Target, a DUF721 domain-containing protein from Brachymonas: MQRRHQAIRLEQAAQEAPVLGTLMQRLRHAQDCGRCITPLIPPMLRAHITFGVVEDGEWCLIVSGNAVAAKARQLLPIWLKQLKTQGFEVQHIRLRMKGSLQT

Starting design, an 81-residue minibinder: SPAAEAAYRQLLMAIKALLEMMASNDPENREKYEELLKELEAGDDPEPILERGMEIADPEFAKHFRLIYDILQKHRRALAQ

Predicted structure:
């Protein structure tokens, strides 16, 4: 009985450790992507942009207000080019309005 | 057990990393995330910290707080038997 309990607990820990490790890697990558493009963001826009995580090559940015969204959309090609030049694995940047769950 | 301690420590590291990312990447709420970071670093219970993180964050990012919250609950249930 002790062997089975120990094996079950080891199996559970092994399953959760890769999940947390993957999340940590994604969080670190998102921070690095944010640092990469922050110098290219007009200071007036920065406060209204939230940097999300990258999932499957898509980086989600949350913007507040239609004017911010329009300006950010114009700058997306420049930000994406900088990310690719610096070797980040980001193929698309998706903008979402603050509070929205739809693209 | 050493495995359970390591898993819990990794969980606390994940919470810290998420809060640091949110403080850096969501400047509108930076002070709120920094307050939660101070509470975590002081050794406060991570459960209410995660609950408040879910309330602060946009729904797009609240899922990451929820993922860690769910893992914490599984860990505590296993210890409580």

The site has two parts. A helical stretch of the target offers hydrophobic V19, L20, L23, M24 and L27 to the binder's first and fourth helices. The target's strands supply T50, F51, G52 and I62, which meet the end of the first helix, the start of the fourth and the adjoining loops. Charged target residues at the site include E16, R46, E55, R96 and K98.

All structures and binding outcomes here are computational estimates, and none has been measured. Each design is made from, and compared with, the best one so far, called the template.

## Design 1: E60K

What happens when E60K reverses a charge early in the binder's fourth helix?

Result: Predicted binding is essentially unchanged, and the starting design remains the template. E60 forms a salt bridge with target R96, whereas lysine puts a like charge beside it. Both side chains rest against target I62, so that nonpolar contact may matter more than the charge pair.

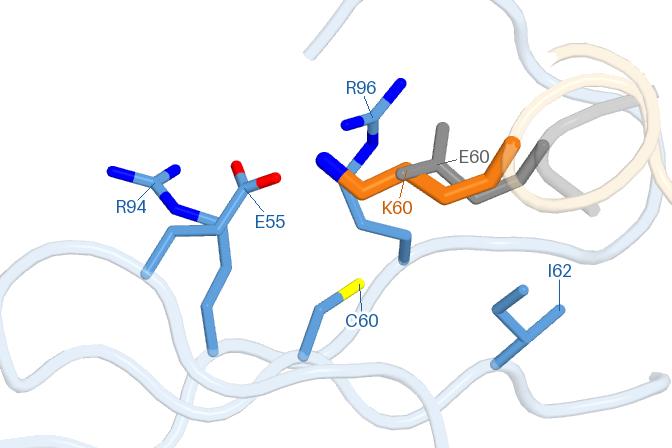
E60K near target I62 and R96, with the old side chain gray, the new one orange and target residues blue. These views use one predicted model apiece and draw its polar contacts as dashes; the text follows the consensus of the predictions, so the two can differ.

## Design 2: F61M

One position along, how does F61M fare, exchanging an aromatic ring for a flexible chain?

Result: Predicted binding is greatly improved, and this design becomes the template. F61 lies against target T50, G52 and I62, and methionine keeps the last two. Elsewhere, binder N25 gains a hydrogen bond to the backbone of target F51, binder D58 meets target K98, and binder K74 pairs with target E16. A slimmer side chain plausibly lets the whole binder settle better.

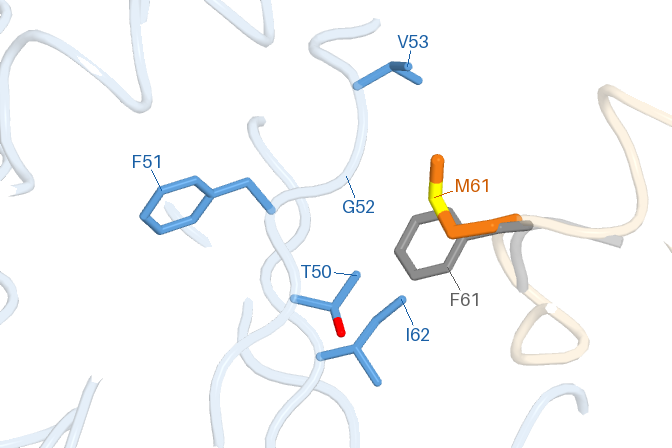
F61M beside target T50, G52 and I62.

## Design 3: P59E+I71E

What does P59E+I71E do by placing two glutamates in the fourth helix?

Result: The pair reduces predicted binding and is not kept. P59 rests on target G99 and L101, while its replacement only grazes the target. I71 contacts target E16 and L20. E71 brings a negative charge close to that glutamate and against hydrophobic target V19 and L20, and binder K74 loses its salt bridge. Repulsion is a likely cost, though either change could contribute.

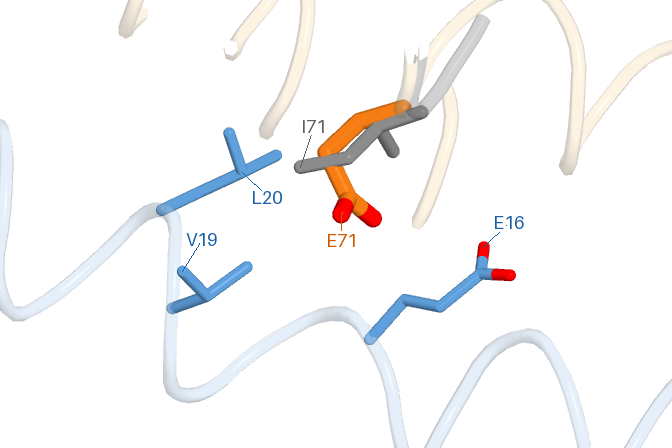
I71E among target E16, V19 and L20.

## Design 4: L18F+E60W

How does the interface respond to L18F+E60W, which adds an aromatic ring to each contacting helix?

Result: Predicted binding is reduced, so the template stays. F18 retains leucine's contact with target L27 and adds target M24. W60 gives up the salt bridge and lies against target I62, R96 and L101. Meanwhile, binder Q10 loses its hold on target A17 and L20, which suggests that added bulk can gain contacts locally while disturbing others.

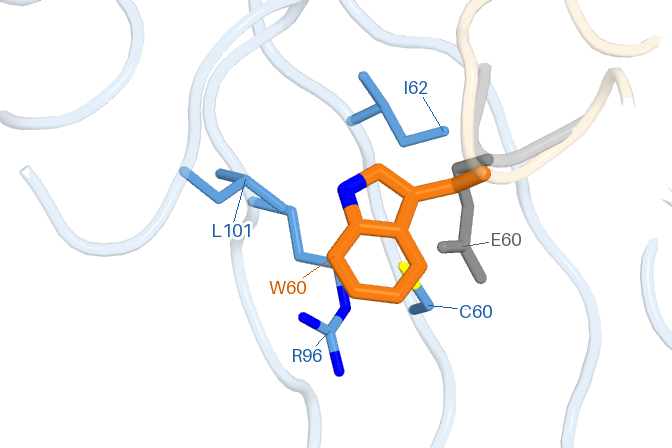
E60W with target C60, I62, R96 and L101.

## Design 5: M13F+A14N

What follows from M13F+A14N, at neighboring positions in the first helix?

Result: This design has reduced predicted binding and is set aside. M13 skims target M24, and F13 finds no stable partner. N14 touches target L20 and M24 as alanine does, but its polar amide is probably a poor match for these oily side chains. Binder Q10 again loses its contacts, including the hydrogen bond to the backbone of target A17.

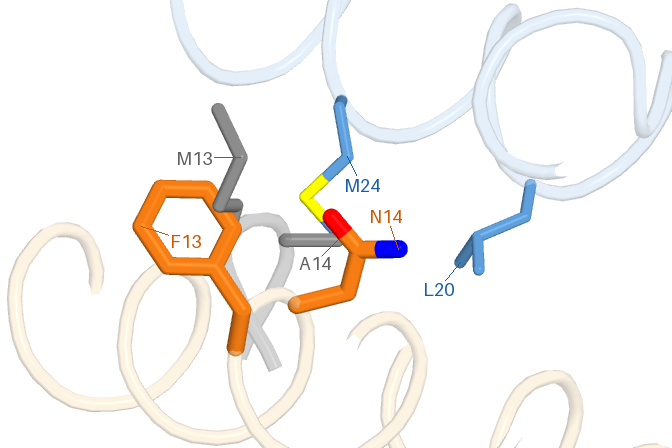
M13F+A14N near target L20 and M24.

## Design 6: M21S+A78Q

Does it matter if M21S+A78Q makes one position in each contacting helix polar?

Result: Predicted binding is about the same, and neither change is carried forward. Serine still touches target L27 but lacks methionine's reach to target Q31. Near the binder's C-terminus, Q78 trades alanine's contact with target R9 for a faint one with target Q12. Neither original side chain appears to contribute much.

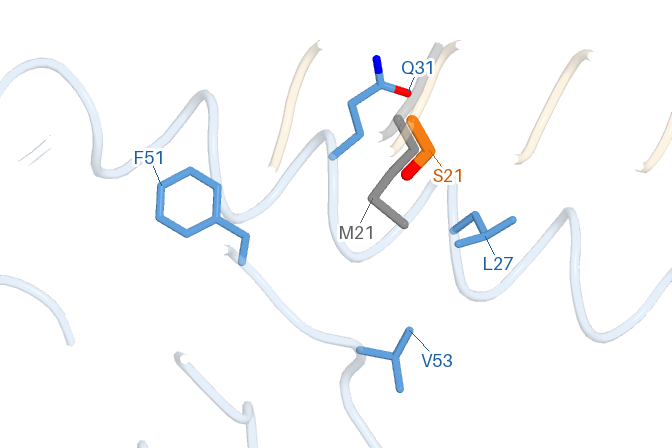
M21S with target L27, Q31 and F51.

## Design 7: S1V+I68M

What is the effect of S1V+I68M, at the binder's N-terminus and midway along its fourth helix?

Result: Predicted binding is sharply reduced, and the template holds. Position 1 has little contact with the target in either form. M68 meets target L23 just as isoleucine does, while binder M21, N25 and E60 each lose a contact. Isoleucine's branched shape may seat the helix better, but the contacts do not explain so large a drop.

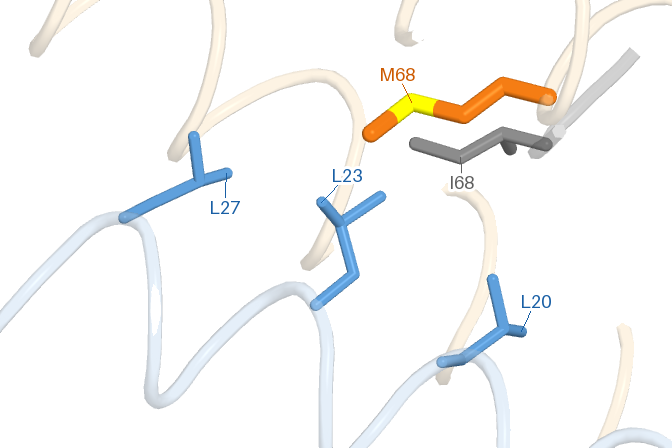
I68M beside target L20, L23 and L27.

## Design 8: L11F+M13G

How does the first helix take L11F+M13G, which enlarges one side chain and removes another?

Result: A large reduction in predicted binding rules this pair out. Before and after, binder positions 11 and 13 only brush target L20 and M24, respectively, and the contact that disappears is between binder Q10 and target L20. That offers little explanation. Glycine tends to destabilize helices, which is one possible cause.

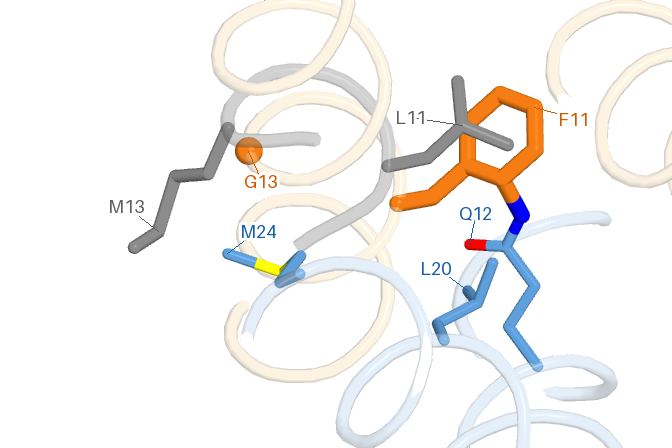
L11F+M13G near target Q12, L20 and M24.

## Design 9: M21F+K63R

What comes of M21F+K63R, with a ring in the first helix and an arginine in the fourth?

Result: Predicted binding is improved, and both changes enter the template. M21 touches target L27 and Q31, and phenylalanine extends that footprint to target A30, F51 and G52, spanning helix and strand. R63 forms a salt bridge with target E55, which lysine hardly reaches. These gains seem to outweigh hydrogen bonds lost at binder S24 and N25, although this design alone cannot divide the credit.

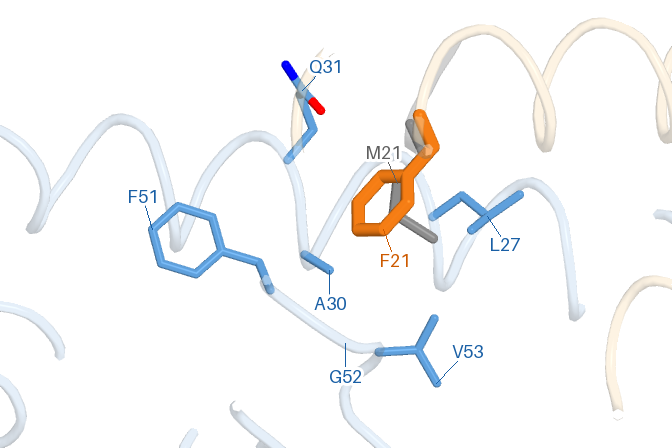
M21F among target L27, A30, Q31, F51 and G52.

## Design 10: F21L+M61I

How do branched aliphatic side chains serve at these two positions, in F21L+M61I?

Result: Predicted binding is greatly reduced, so F21 and M61 stay. Leucine contacts target L27, R28 and Q31 but no longer reaches the strand. I61 touches target I62 in place of target G52. Both changes therefore withdraw from that glycine, whose lack of a side chain may leave a surface worth covering.

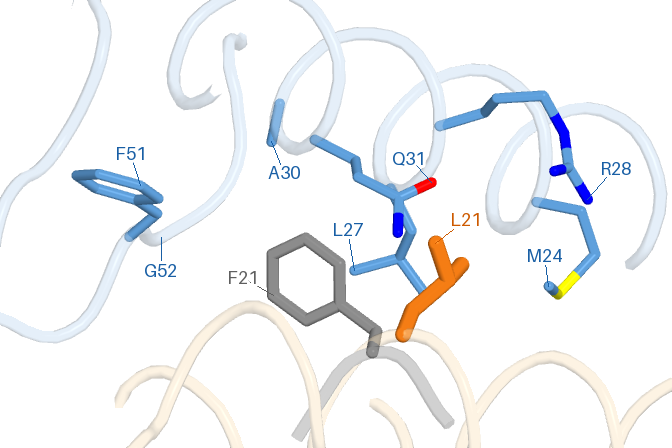
F21L with target L27, R28, Q31, F51 and G52.

## Design 11: A17Y+D26L

What about A17Y+D26L, in the first helix and the loop after it?

Result: The pair leaves predicted binding essentially unchanged and is not adopted. Y17 keeps alanine's contact with target M24 and adds a hydrogen bond to target R28. L26 stays on target T50 and also reaches target A47. However, the backbone-to-backbone hydrogen bond between binder N25 and target F51 gives way to a side-chain one, so gains and losses may cancel.

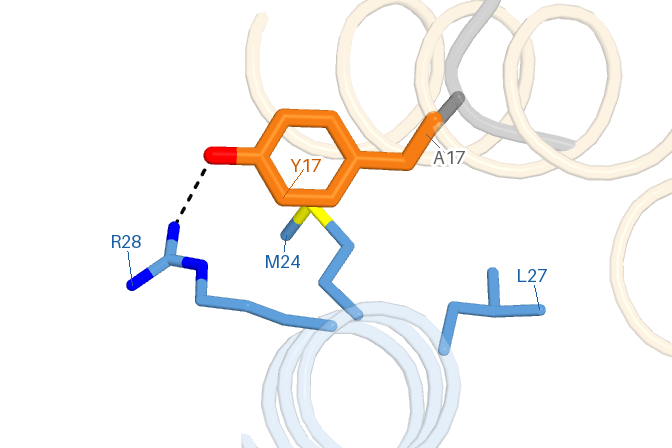
A17Y beside target M24, L27 and R28.

## Design 12: L11I

Does moving a side chain's branch point, with L11I in the first helix, make a difference?

Result: There is no appreciable change in predicted binding, and the template keeps L11. Both isomers make only glancing contact with target L20, as expected of a position at the edge of the interface.

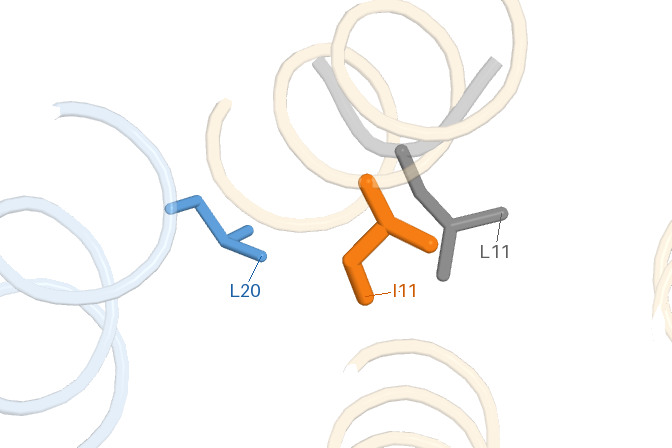
L11I next to target L20.

## Design 13: F21M+H64Q

What happens when F21M+H64Q restores the earlier methionine and puts an amide in the fourth helix?

Result: Predicted binding is strongly reduced, and both changes are dropped. Of the ring's partners, methionine retains only target L27. Q64 keeps histidine's contact with target L23 and hydrogen-bonds to target R26, but leaves target V53. Each change gives up contact with the strand, which the new hydrogen bond apparently cannot replace.

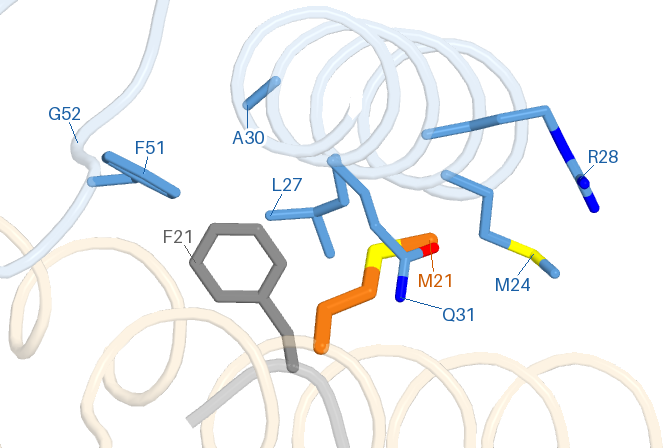
F21M with target L27, A30, Q31 and F51.

## Design 14: S24P+M61G

How does S24P+M61G fare, with proline late in the first helix and glycine early in the fourth?

Result: The template stands, as predicted binding is greatly reduced. S24 is only loosely in touch with target Q31 and R46, and P24 gains a backbone hydrogen bond to the latter. G61, however, loses methionine's contact with target G52. Binder F21 also leaves target F51, and binder D58 loses its hydrogen bond to target G99. The vacated space is a plausible cause, though proline and glycine can both disturb a helix.

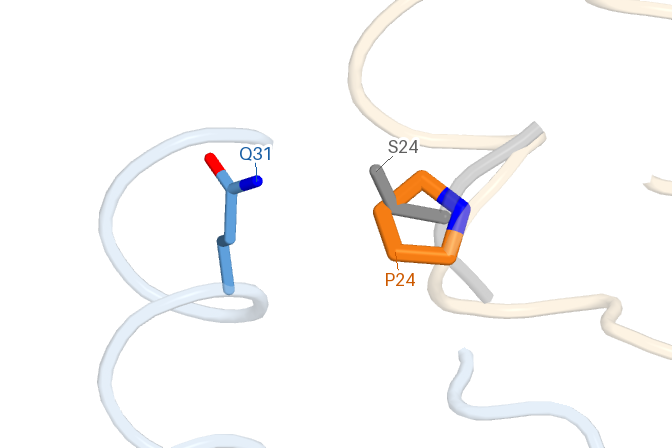
S24P near target Q31.

## Design 15: N25A+K74R

What does N25A+K74R do by trimming a side chain at the end of the first helix and lengthening one in the fourth?

Result: It improves predicted binding and becomes the template. A25 loses asparagine's hydrogen bond to target Q31 but preserves the backbone pairing and contact with target F51. The backbones of binder S24 and A25 now both hydrogen-bond to target R46. R74 makes a salt bridge with target E16, which lysine only skims in the previous template. Either change, or both, could account for the gain.

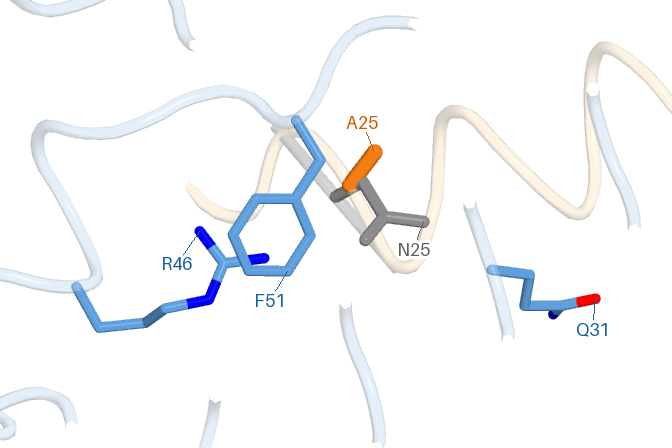
N25A with target Q31, R46 and F51.

## Design 16: R63S

What happens when R63S takes a positive charge off the fourth helix?

Result: Predicted binding is effectively unchanged, and the template retains R63. The salt bridge to target E55 disappears, and serine makes no lasting contact of its own. That bridge seems dispensable, which points to M21F as the likelier source of the gain in design 9.

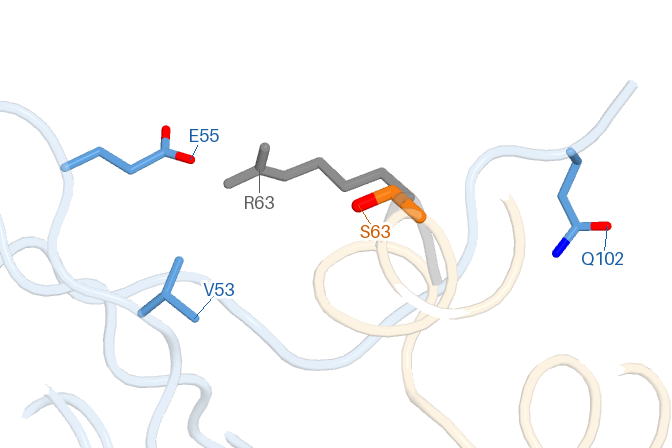
R63S near target V53, E55 and Q102.

## Design 17: S24L

How does a larger, hydrophobic side chain sit near the end of the first helix, in S24L?

Result: With predicted binding about the same, S24 stays. Leucine preserves the backbone hydrogen bond to target R46 and adds contacts with target Q31, R35 and F51. Binder D26 loses its hydrogen bond to target T50, perhaps offsetting them.

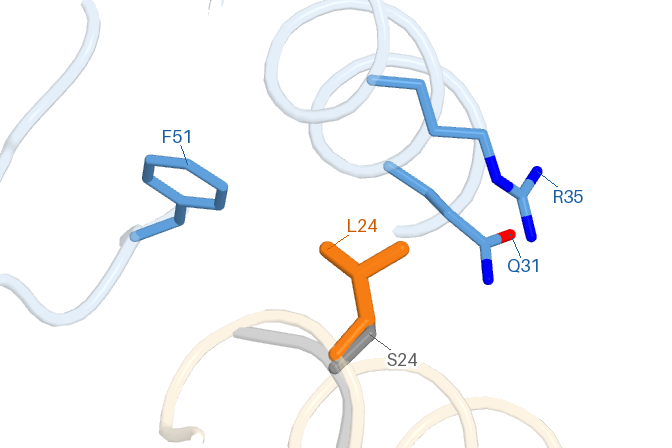
S24L beside target Q31, R35 and F51.

## Design 18: F21I+A78E

What follows from F21I+A78E, with a branched side chain in the first helix and an acid late in the fourth?

Result: Predicted binding is reduced by a wide margin, and neither change is kept. Isoleucine touches target L27 but loses the ring's contacts with target A30, Q31 and F51, and binder A25 loses its hydrogen bond to target R46. E78 hydrogen-bonds to target Q12, which alanine scarcely reaches. The missing ring is the likelier cause, in line with designs 10 and 13.

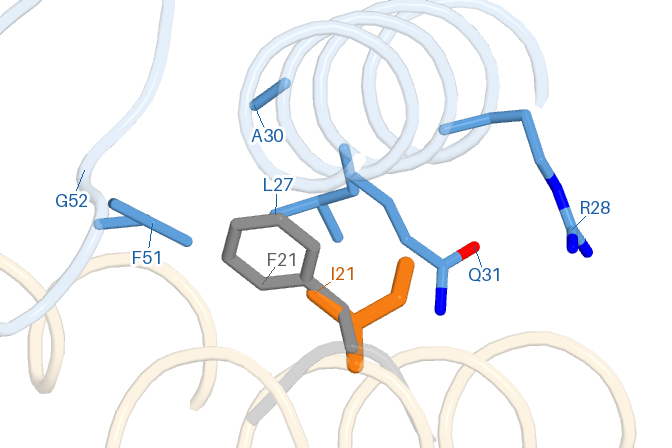
F21I with target L27, A30, Q31 and F51.

## Design 19: L79E

Does a negative charge near the binder's C-terminus, from L79E, alter anything?

Result: Predicted binding is much as before, and the template is retained. Leucine and glutamate both lie at the fringe of target R9. No salt bridge forms despite the opposite charges, so this position is probably too peripheral to matter.

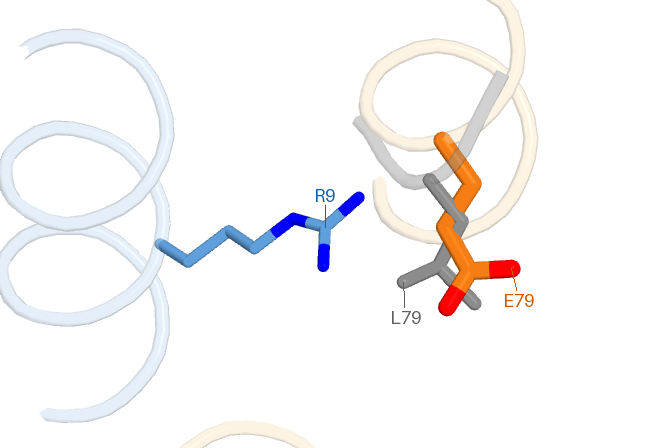
L79E near target R9.

## The overall best and what the target wants

Design 15 is the best overall. It carries M21F+N25A+F61M+K63R+K74R, its interface is modelled with confidence, and its predicted binding is greatly improved over the start.

Final sequence: SPAAEAAYRQLLMAIKALLEFMASADPENREKYEELLKELEAGDDPEPILERGMEIADPEMARHFRLIYDILQRHRRALAQ

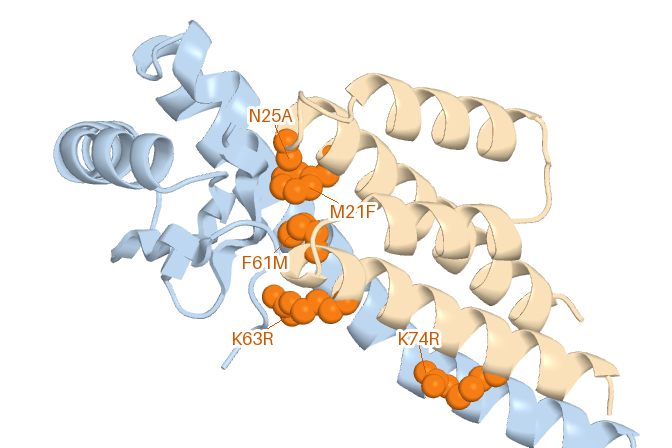
The final complex, with the target pale blue, the binder pale orange and side chains that differ from the start as orange spheres.

The predictions favor a binder that fits the target's hydrophobic helix and neighboring strand together. The clearest evidence is at binder position 61, where flexible methionine against target G52 does far better than phenylalanine. Designs with isoleucine or glycine there fare badly, though each includes a second change. At binder position 21, the predictions favor phenylalanine reaching from target L27 to F51. Every design that replaces it has much lower predicted binding, again always alongside another change.

Around these positions, the favored binder keeps small A14 and branched, hydrophobic I68 and I71 against the target's helix, H64 between target L23 and V53, and Q10 hydrogen-bonded to the backbone of target A17. It also combines A25, whose backbone bonds to target R46 and F51, with R74 opposite target E16. The salt bridges from binder positions 60 and 63 each appear optional, and extra contacts from positions 17, 24 and 26 bring no predicted gain in the forms tried.

The paired changes suggest avoiding a negative charge beside target E16, a polar side chain at binder position 14, glycine within the contacting helices, and added bulk that draws binder Q10 away from the target.